Substitutions in a nanobody against a Shewanella DUF3389 protein

The target was a DUF3389 domain-containing protein from Shewanella, possibly a single domain of it.

Target sequence: MVIEFSQGKIILTPFEVQVRLSTSGTTMYAMVEDIKFVDQALIINADAGAVRWSLRLDTLEQLNSIREELGIG

Starting nanobody, numbered sequentially along the chain: QVQLVESGGGLVQPGGSLRLSCAASGSDHIPNAMGWYRQAPGEQRESVASMSSGGSTYYADSVKGRFTISRDNAKNTVALQMNSLKPEDTAVYYCHALEIVGGRKSGYWGQGTQVTVSS

Here is the predicted structure of the unmutated complex.
């Protein structure tokens, strides 16, 4: 599934979240088990130990769509 | 604790086929995703194919059209049919399962099974 937002695209697979940032061409990857949501800040955090990133979304609706697609509830 | 046991690896010639199988045990829940990663010596582990409990699939570009993933949710098993194998497919293949229970996410790995494609 592909979710578009102001900074680019989020590609969701059964195991993974991939972020492609339009302006820089940067790609960030995380496994679903390493993802946490910060609803109030509209943030997705990824923490795999050695690599950590945060992504700010535009709306709560976008965040909830990702949560539902990943089966996180 | 979920435990994953892979089988079906081996040595084959280029153009040959293998079928990998993985069984998940130790949970009352259907894993939200099951699938396969692989790692060749000196390389990073890469996603090969995955399937959600709802039937959504992913394949790496390097294996599309050659590999087919399938699941049996009642038995908590996942299989990978690998056709038209190439030397580049040589790797240890790891079963992976993602379980989500009450919002808690847990990832589980098998011990790996060797696939060698050599003439």
């Amino acid at each position: 599934m592909v979710i578009e937002f102001s900074q680019g695209k989020i590609i969701l697979t059964p195991f993974e979240v991939q972020v492609r940032l339009s302006t820089s061409g940067t790609t960030m990857y995380a496994m679903v088990e390493d993802i946490k949501f910060v609803d109030q800040a509209l943030i997705i955090n990824a923490d795999a130990g050695a690599v950590r990133w945060s992504l700010r979304l535009d709306t709560l609706e976008q965040l909830n769509s990702i949560r539902e697609e990943l089966g996180i509830g | 604790q979920v435990q994953l046991v892979e089988s079906g690896g081996g040595l084959v010639q280029p153009g040959g086929s293998l079928r990998l199988s993985c069984a998940a045990s130790g949970s009352d829940h259907i894993p939200n995703a099951m699938g396969w990663y692989r790692q060749a010596p000196g390389e990073q582990r890469e996603s090969v194919a995955s399937m959600s409990s709802g039937g959504s699939t992913y394949y790496a570009d390097s294996v599309k059209g050659r590999f087919t993933i399938s699941r049996d949710n009642a038995k908590n098993t996942v299989a990978l049919q690998m056709n038209s194998l190439k030397p580049e497919d040589t790797a240890v293949y790891y079963c992976h399962a993602l379980e989500i229970v009450g919002g808690r996410k847990s990832g589980y790995w098998g011990q790996g099974t060797q696939v060698t494609v050599s003439s």

All structures and effects on binding were computed, not measured, and reflect how a structure predictor judged each interface.

Trial 1 made S52R/S56A/Y58R/L98N in the starting design, and predicted affinity fell sharply. The variant could not be placed reliably on the target. In the parent, S52 and Y58 of CDR2 had rested on target P14 and T13, and L98 of CDR3 on target F15, V32 and E33. Polar asparagine may suit that largely nonpolar patch poorly, but the substitutions could not be judged separately.

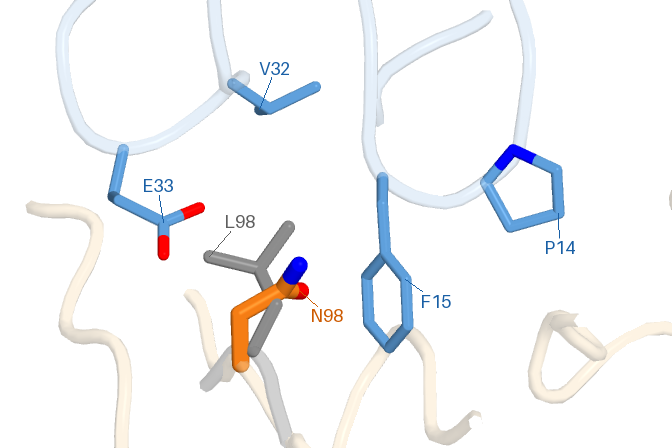
L98N, overlaid on the parent's pose near target P14, F15, V32 and E33, with the old side chain gray, the new one orange and target residues blue. These views use one predicted model apiece and draw its polar contacts as dashes; the text goes by what most predictions agree on, which may be fewer bonds.

Trial 2, I100V in CDR3, left predicted binding essentially unchanged. Isoleucine had touched target G71, whereas the shorter valine touched target I72, and framework Y37 added packing against target E16. One contact seemed to replace another, and the starting design remained the parent.

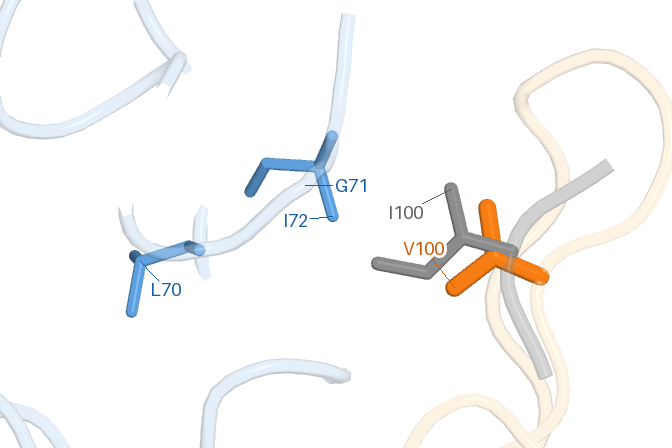
I100V beside target L70, G71 and I72.

Trial 3, A33S/L98F/K105F/G107D, came out far behind in the prediction, with no dependable binding mode. The parent's A33, in CDR1, had sat against target P14 and F15, while its K105, in CDR3, lay along target V32, E33 and I72 and hydrogen-bonded to the I35 backbone. The phenylalanines may have crowded this area, and the new aspartate may have been repelled by target E33.

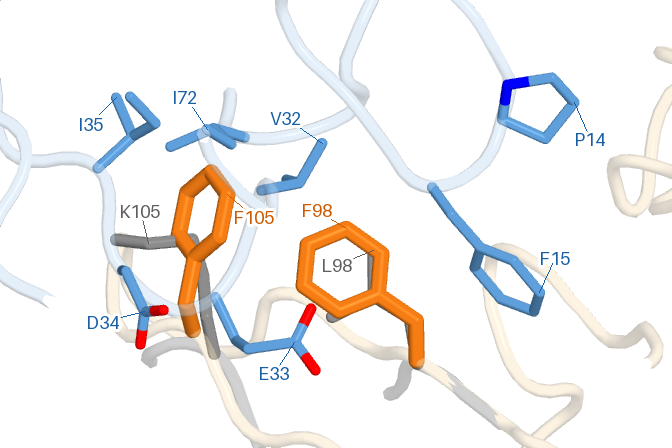
K105F and L98F, overlaid on the parent's pose near target F15, V32, E33 and I72.

Trial 4 introduced S52N/S53N/G54R/K105V, and predicted binding improved. In CDR2, G54 had made no lasting contact, but arginine reached target E68 and E69 and hydrogen-bonded to the E68 backbone. A long, positive side chain plausibly suits this acidic helix. The binder's N52 stayed on target P14, though its A33 lost that contact, and N53 remained uninvolved. V105 gave up lysine's hydrogen bond but kept the packing on target V32, E33 and I72. Arginine was a tempting explanation, though untested alone, and all four substitutions were carried forward.

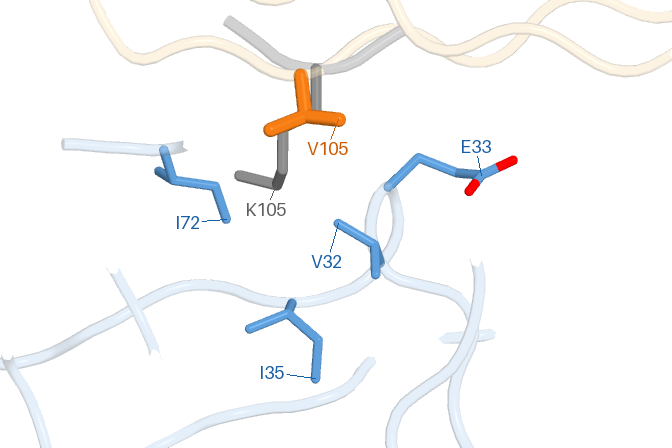
K105V with target V32, E33, I35 and I72.

Trial 5, G35D/S50F/G103A/G107T, was predicted to destabilize the complex severely, and its orientation became uncertain. In the parent, S50 of CDR2 fitted against target P14 and F15, and G35 of CDR1 just brushed F15. A bulky ring and a charge may have been hard to accommodate there. The CDR3 glycines, which grazed target I72 and E33, could also have mattered for loop shape.

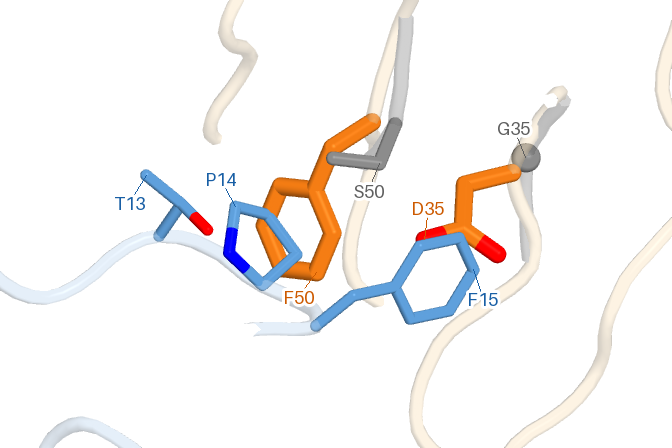
S50F and G35D, overlaid on the parent's pose near target T13, P14 and F15.

With S56M/H96I/A97I/L98Y, trial 6 scored below the parent. In CDR3, isoleucine at 96 kept histidine's contact with target F15 but lost target M31 and the hydrogen bond to target E33. Y98 stayed on target F15 and V32, traded E33 for I72, and bonded to the L70 backbone, while M56 spread over target L12, T13, P14 and E69. Elsewhere, binder N52 and G107 gained hydrogen bonds, and Y37, R54 and I100 lost packing. The new contacts apparently did not make up for those lost.

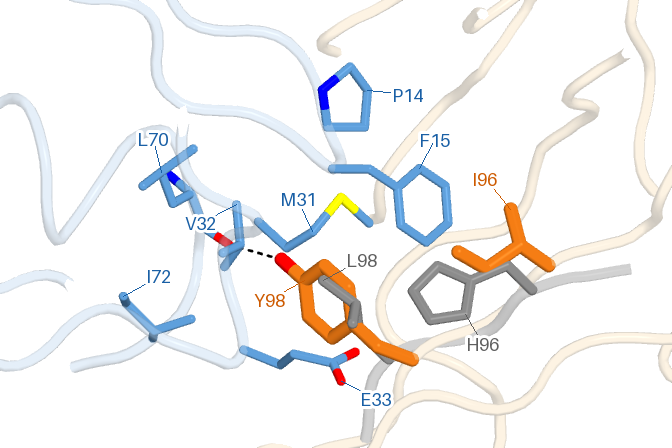
L98Y and H96I with target F15, M31, V32, E33, L70 and I72.

Trial 7 was S106Y in CDR3, and predicted affinity hardly moved. Serine had only skimmed target E33, and tyrosine found no consistent partner, suggesting a position outside the main interface. Binder S56 gained a hydrogen bond to target E69, but the parent was retained.

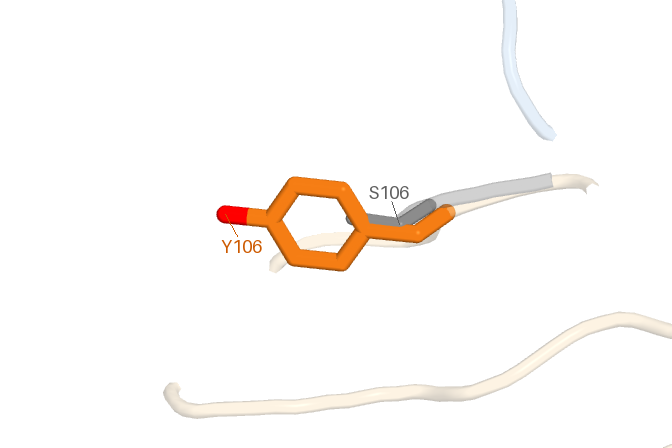
S106Y, with no target residue close enough to be drawn.

In trial 8, S50L/L98T/I100L/G107L greatly reduced predicted binding, leaving no trustworthy arrangement of the pair. Leucines replaced the small binder residues beside target P14, F15 and E33, and threonine shortened the side chain that had covered target F15 and V32. I100 had lain against target G71 and I72. Crowding in some places and a gap in another could have contributed.

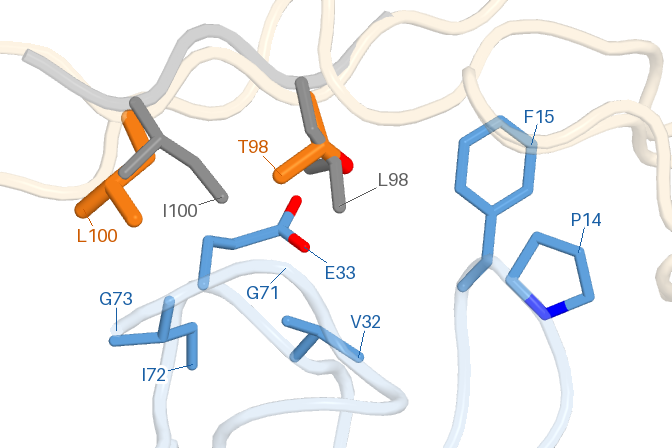
L98T and I100L, overlaid on the parent's pose near target F15, V32, G71 and I72.

Trial 9, G35L/M51L/Y58D/V105A, scored far below the parent and did not settle convincingly on the target. Aspartate removed the ring that had leaned on target T13, and alanine trimmed the valine lying on target V32, E33 and I72. Either might have cost packing, while leucine at binder position 35 added bulk near target F15.

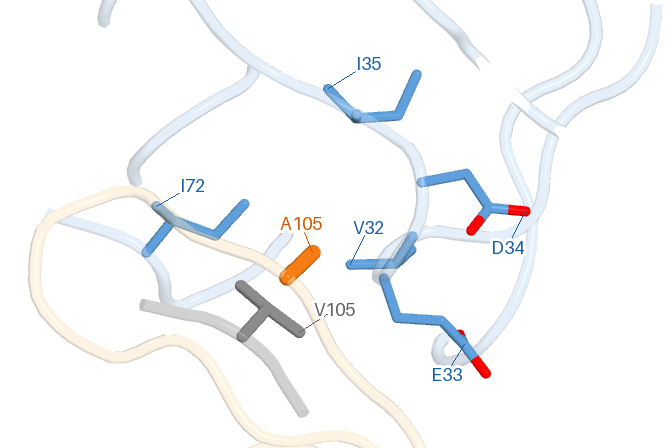
V105A, overlaid on the parent's pose near target V32, E33 and I72.

Trial 10 made A33R/M34W/S50Y/G103S, and predicted affinity dropped steeply. The docking was too uncertain to read new contacts. Binder A33 and S50 had both met target F15, with M34 at its fringe, so large replacements may have filled the space that the target's ring needed.

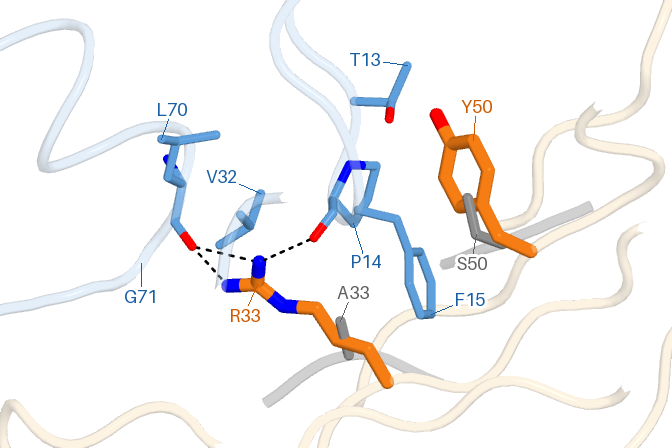
A33R and S50Y, overlaid with target T13, P14, F15 and V32 nearby.

Trial 11 returned to I100V, now on the parent from trial 4, and came out ahead in the prediction. Valine kept target I72 and released G71. Binder N32 gained a hydrogen bond to the target G71 backbone, N52 to the E69 backbone and S56 to E69, although V105 lost target V32. The smaller side chain may have let CDR1 and CDR2 settle against the end of the target helix. Since it had been neutral in trial 2, its benefit seemed to depend on the intervening substitutions. This variant became the parent.

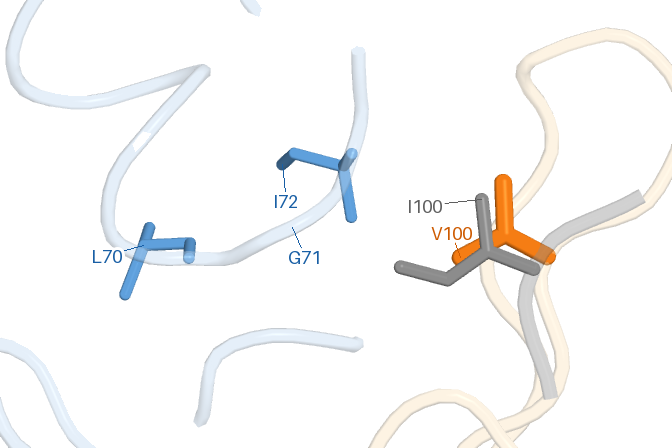
I100V next to target L70, G71 and I72.

Trial 12, N32Y/S50E/S56D/G107F, was predicted to destabilize the complex greatly, with no clear placement. It replaced binder N32 and S56, which had just gained hydrogen bonds to target G71 and E69. Aspartate would probably be repelled by E69, and glutamate would put a charge against nonpolar target P14 and F15.

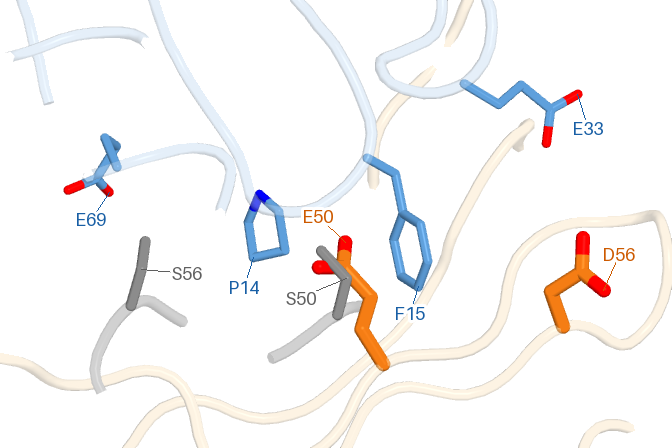
S50E and S56D, overlaid on the parent's pose near target P14, F15 and E69.

For trial 13, V101I in CDR3, predicted binding was about the same. Neither side chain engaged the target consistently, so the extra carbon presumably had nothing to meet. The parent stayed.

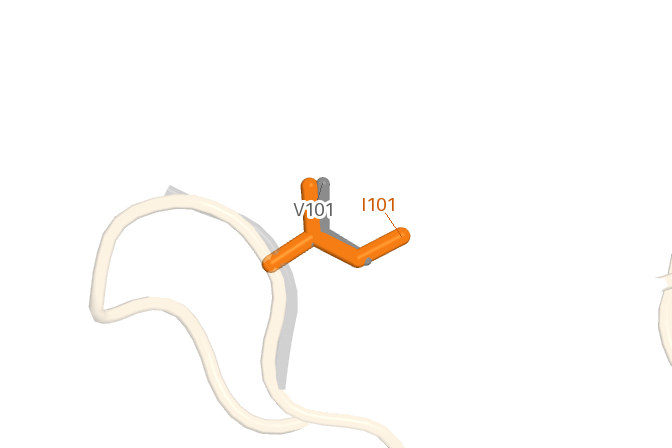
V101I, with no target residue near enough to be shown.

Trial 14, G35S/N52S/T57L/L98Y, finished far behind in the prediction and lacked a reliable fit. The parent's N52 had touched target P14 and bonded to the E69 backbone, which serine might not reach. Tyrosine at binder position 98 had still allowed a defined complex in trial 6, so the other substitutions or the changed parent probably contributed.

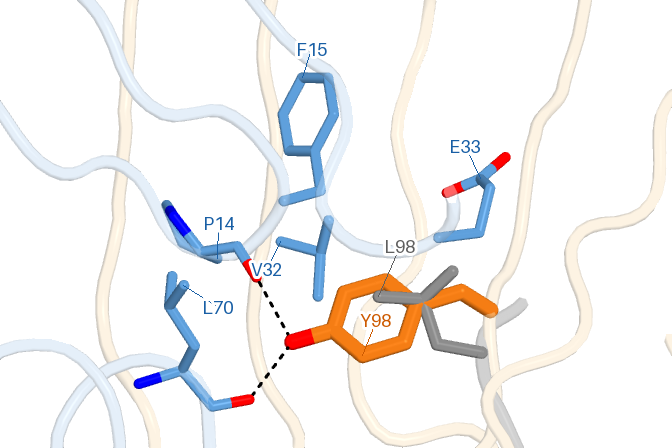
L98Y near target P14, F15, V32, E33 and L70.

Trial 15 combined G35V/S50R/R54K/T57I, and predicted binding was much reduced. No well-defined complex emerged. Binder positions 35 and 50 again grew beside target F15. Lysine preserved the charge of R54, but lacked the broad hydrogen-bonding group that arginine could offer the backbone of target E68.

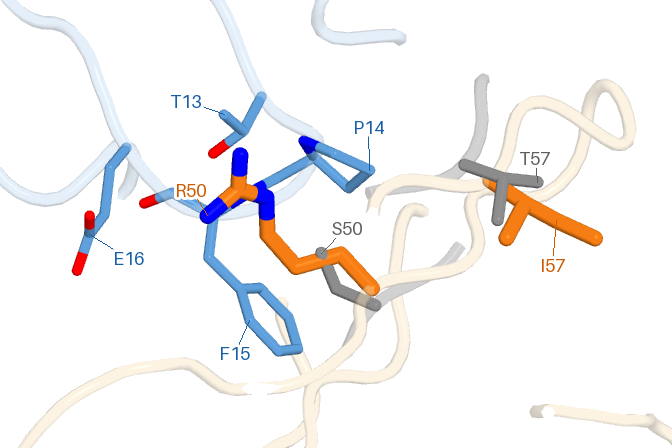
S50R and T57I, overlaid on the parent's pose near target T13, P14, F15 and E16.

Trial 16, H29S/P31M/T57I/S106P, scored above the parent. The new residues at 29 and 31 in CDR1 and 57 in CDR2 made no persistent contact, and P106 only grazed target E33. Elsewhere, binder N32 now bonded to the target L70 backbone, R54 added a bond to the E69 backbone, and A33 regained target P14. Binder N52 lost its hydrogen bond, and R54 and V105 lost packing on target E68 and E33, respectively. Moving prolines out of one loop and into another may have adjusted their shapes, but direct contacts did not explain the gain. All four substitutions were kept.

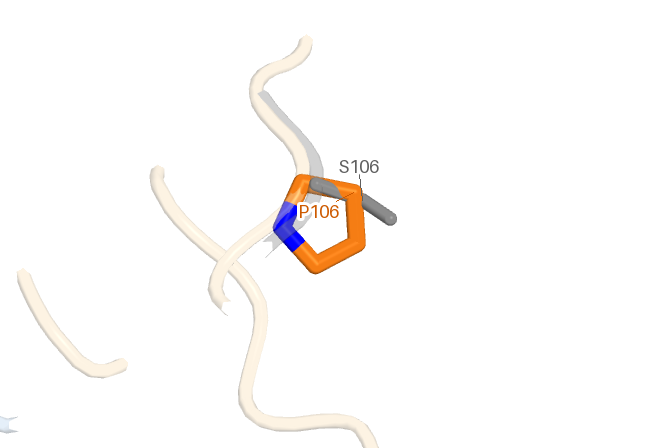
S106P, with no target residue within drawing range.

In trial 17, A33S/G35F/M51I/H96S made predicted affinity fall a long way, and the binding geometry was unresolved. Binder A33, G35 and H96 had all bordered target F15. Phenylalanine may have obstructed it, while serine at 96 was probably too short to replace histidine against target M31 and E33.

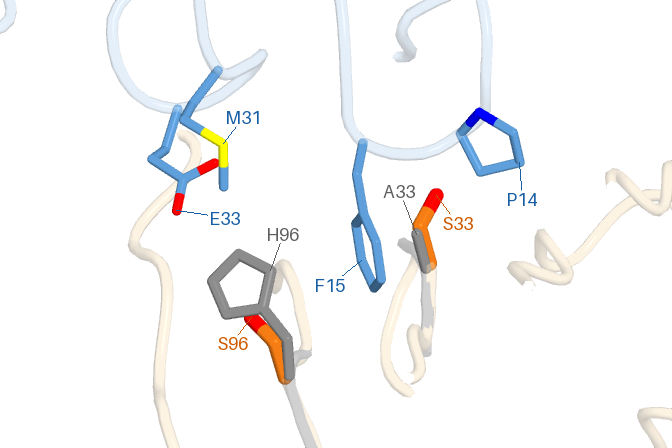
H96S and A33S, overlaid on the parent's pose near target P14, F15, M31 and E33.

Trial 18, N32T/N52V/R54Q/G103Y, came out far behind the parent in the prediction, without a credible docking. In the parent, N32 had bonded to the target L70 backbone, R54 to the backbone of target E68, E69 and L70, and the G103 backbone to that of target G73. Altering these together probably undid the hold on the target's C-terminal stretch.

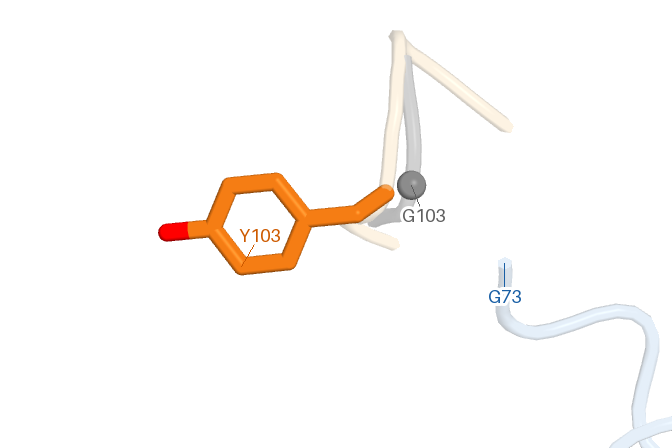
G103Y, overlaid on the parent's pose near target G73.

Trial 19 made only H96D, and predicted binding was drastically reduced, with no assured position on the target. Histidine had lain against target F15 and M31 and hydrogen-bonded to E33. Aspartate offered less surface and a negative charge beside that glutamate. Its result implicated this position directly, and agreed with the losses in trials that placed isoleucine or serine there.

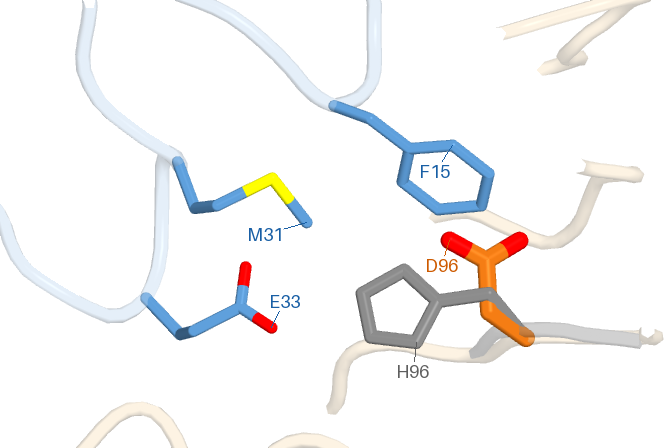
H96D, overlaid on the parent's pose near target F15, M31 and E33.

The best design was that of trial 16, carrying H29S/P31M/S52N/S53N/G54R/T57I/I100V/K105V/S106P. It came out far ahead of the start in the prediction, with a confidently modelled interface.

Final sequence: QVQLVESGGGLVQPGGSLRLSCAASGSDSIMNAMGWYRQAPGEQRESVASMNNRGSIYYADSVKGRFTISRDNAKNTVALQMNSLKPEDTAVYYCHALEVVGGRVPGYWGQGTQVTVSS

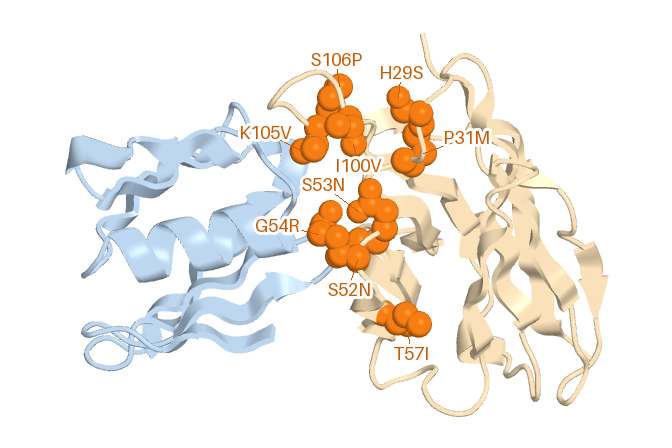
The whole final complex, with the target pale blue, the binder pale orange and side chains that differ from the start as orange spheres.

The predictions favored a close fit around target P14 and F15, with small binder residues at A33, G35 and S50, and leucine at 98 covering target F15 and V32. Binder H96 had the clearest individual support, combining a ring against target F15 and M31 with a hydrogen bond to E33. Framework Y37 and W109, never varied, also covered target M31, with Y37 bonding to E16, while binder N52 and Y58 met target P14 and T13.

Around target E68 to G73, the predictions favored hydrogen-bonding groups, supplied by binder N32, R54, S56 and the backbone of G103, along with compact valines at 100 and 105. They argued against aspartate at 96 and, less directly, against acidic residues near target E33 or E69, larger side chains at binder positions 33, 35, 50 and 107, and replacing L98. Those latter warnings rested on combined substitutions, so they described patterns rather than isolated effects.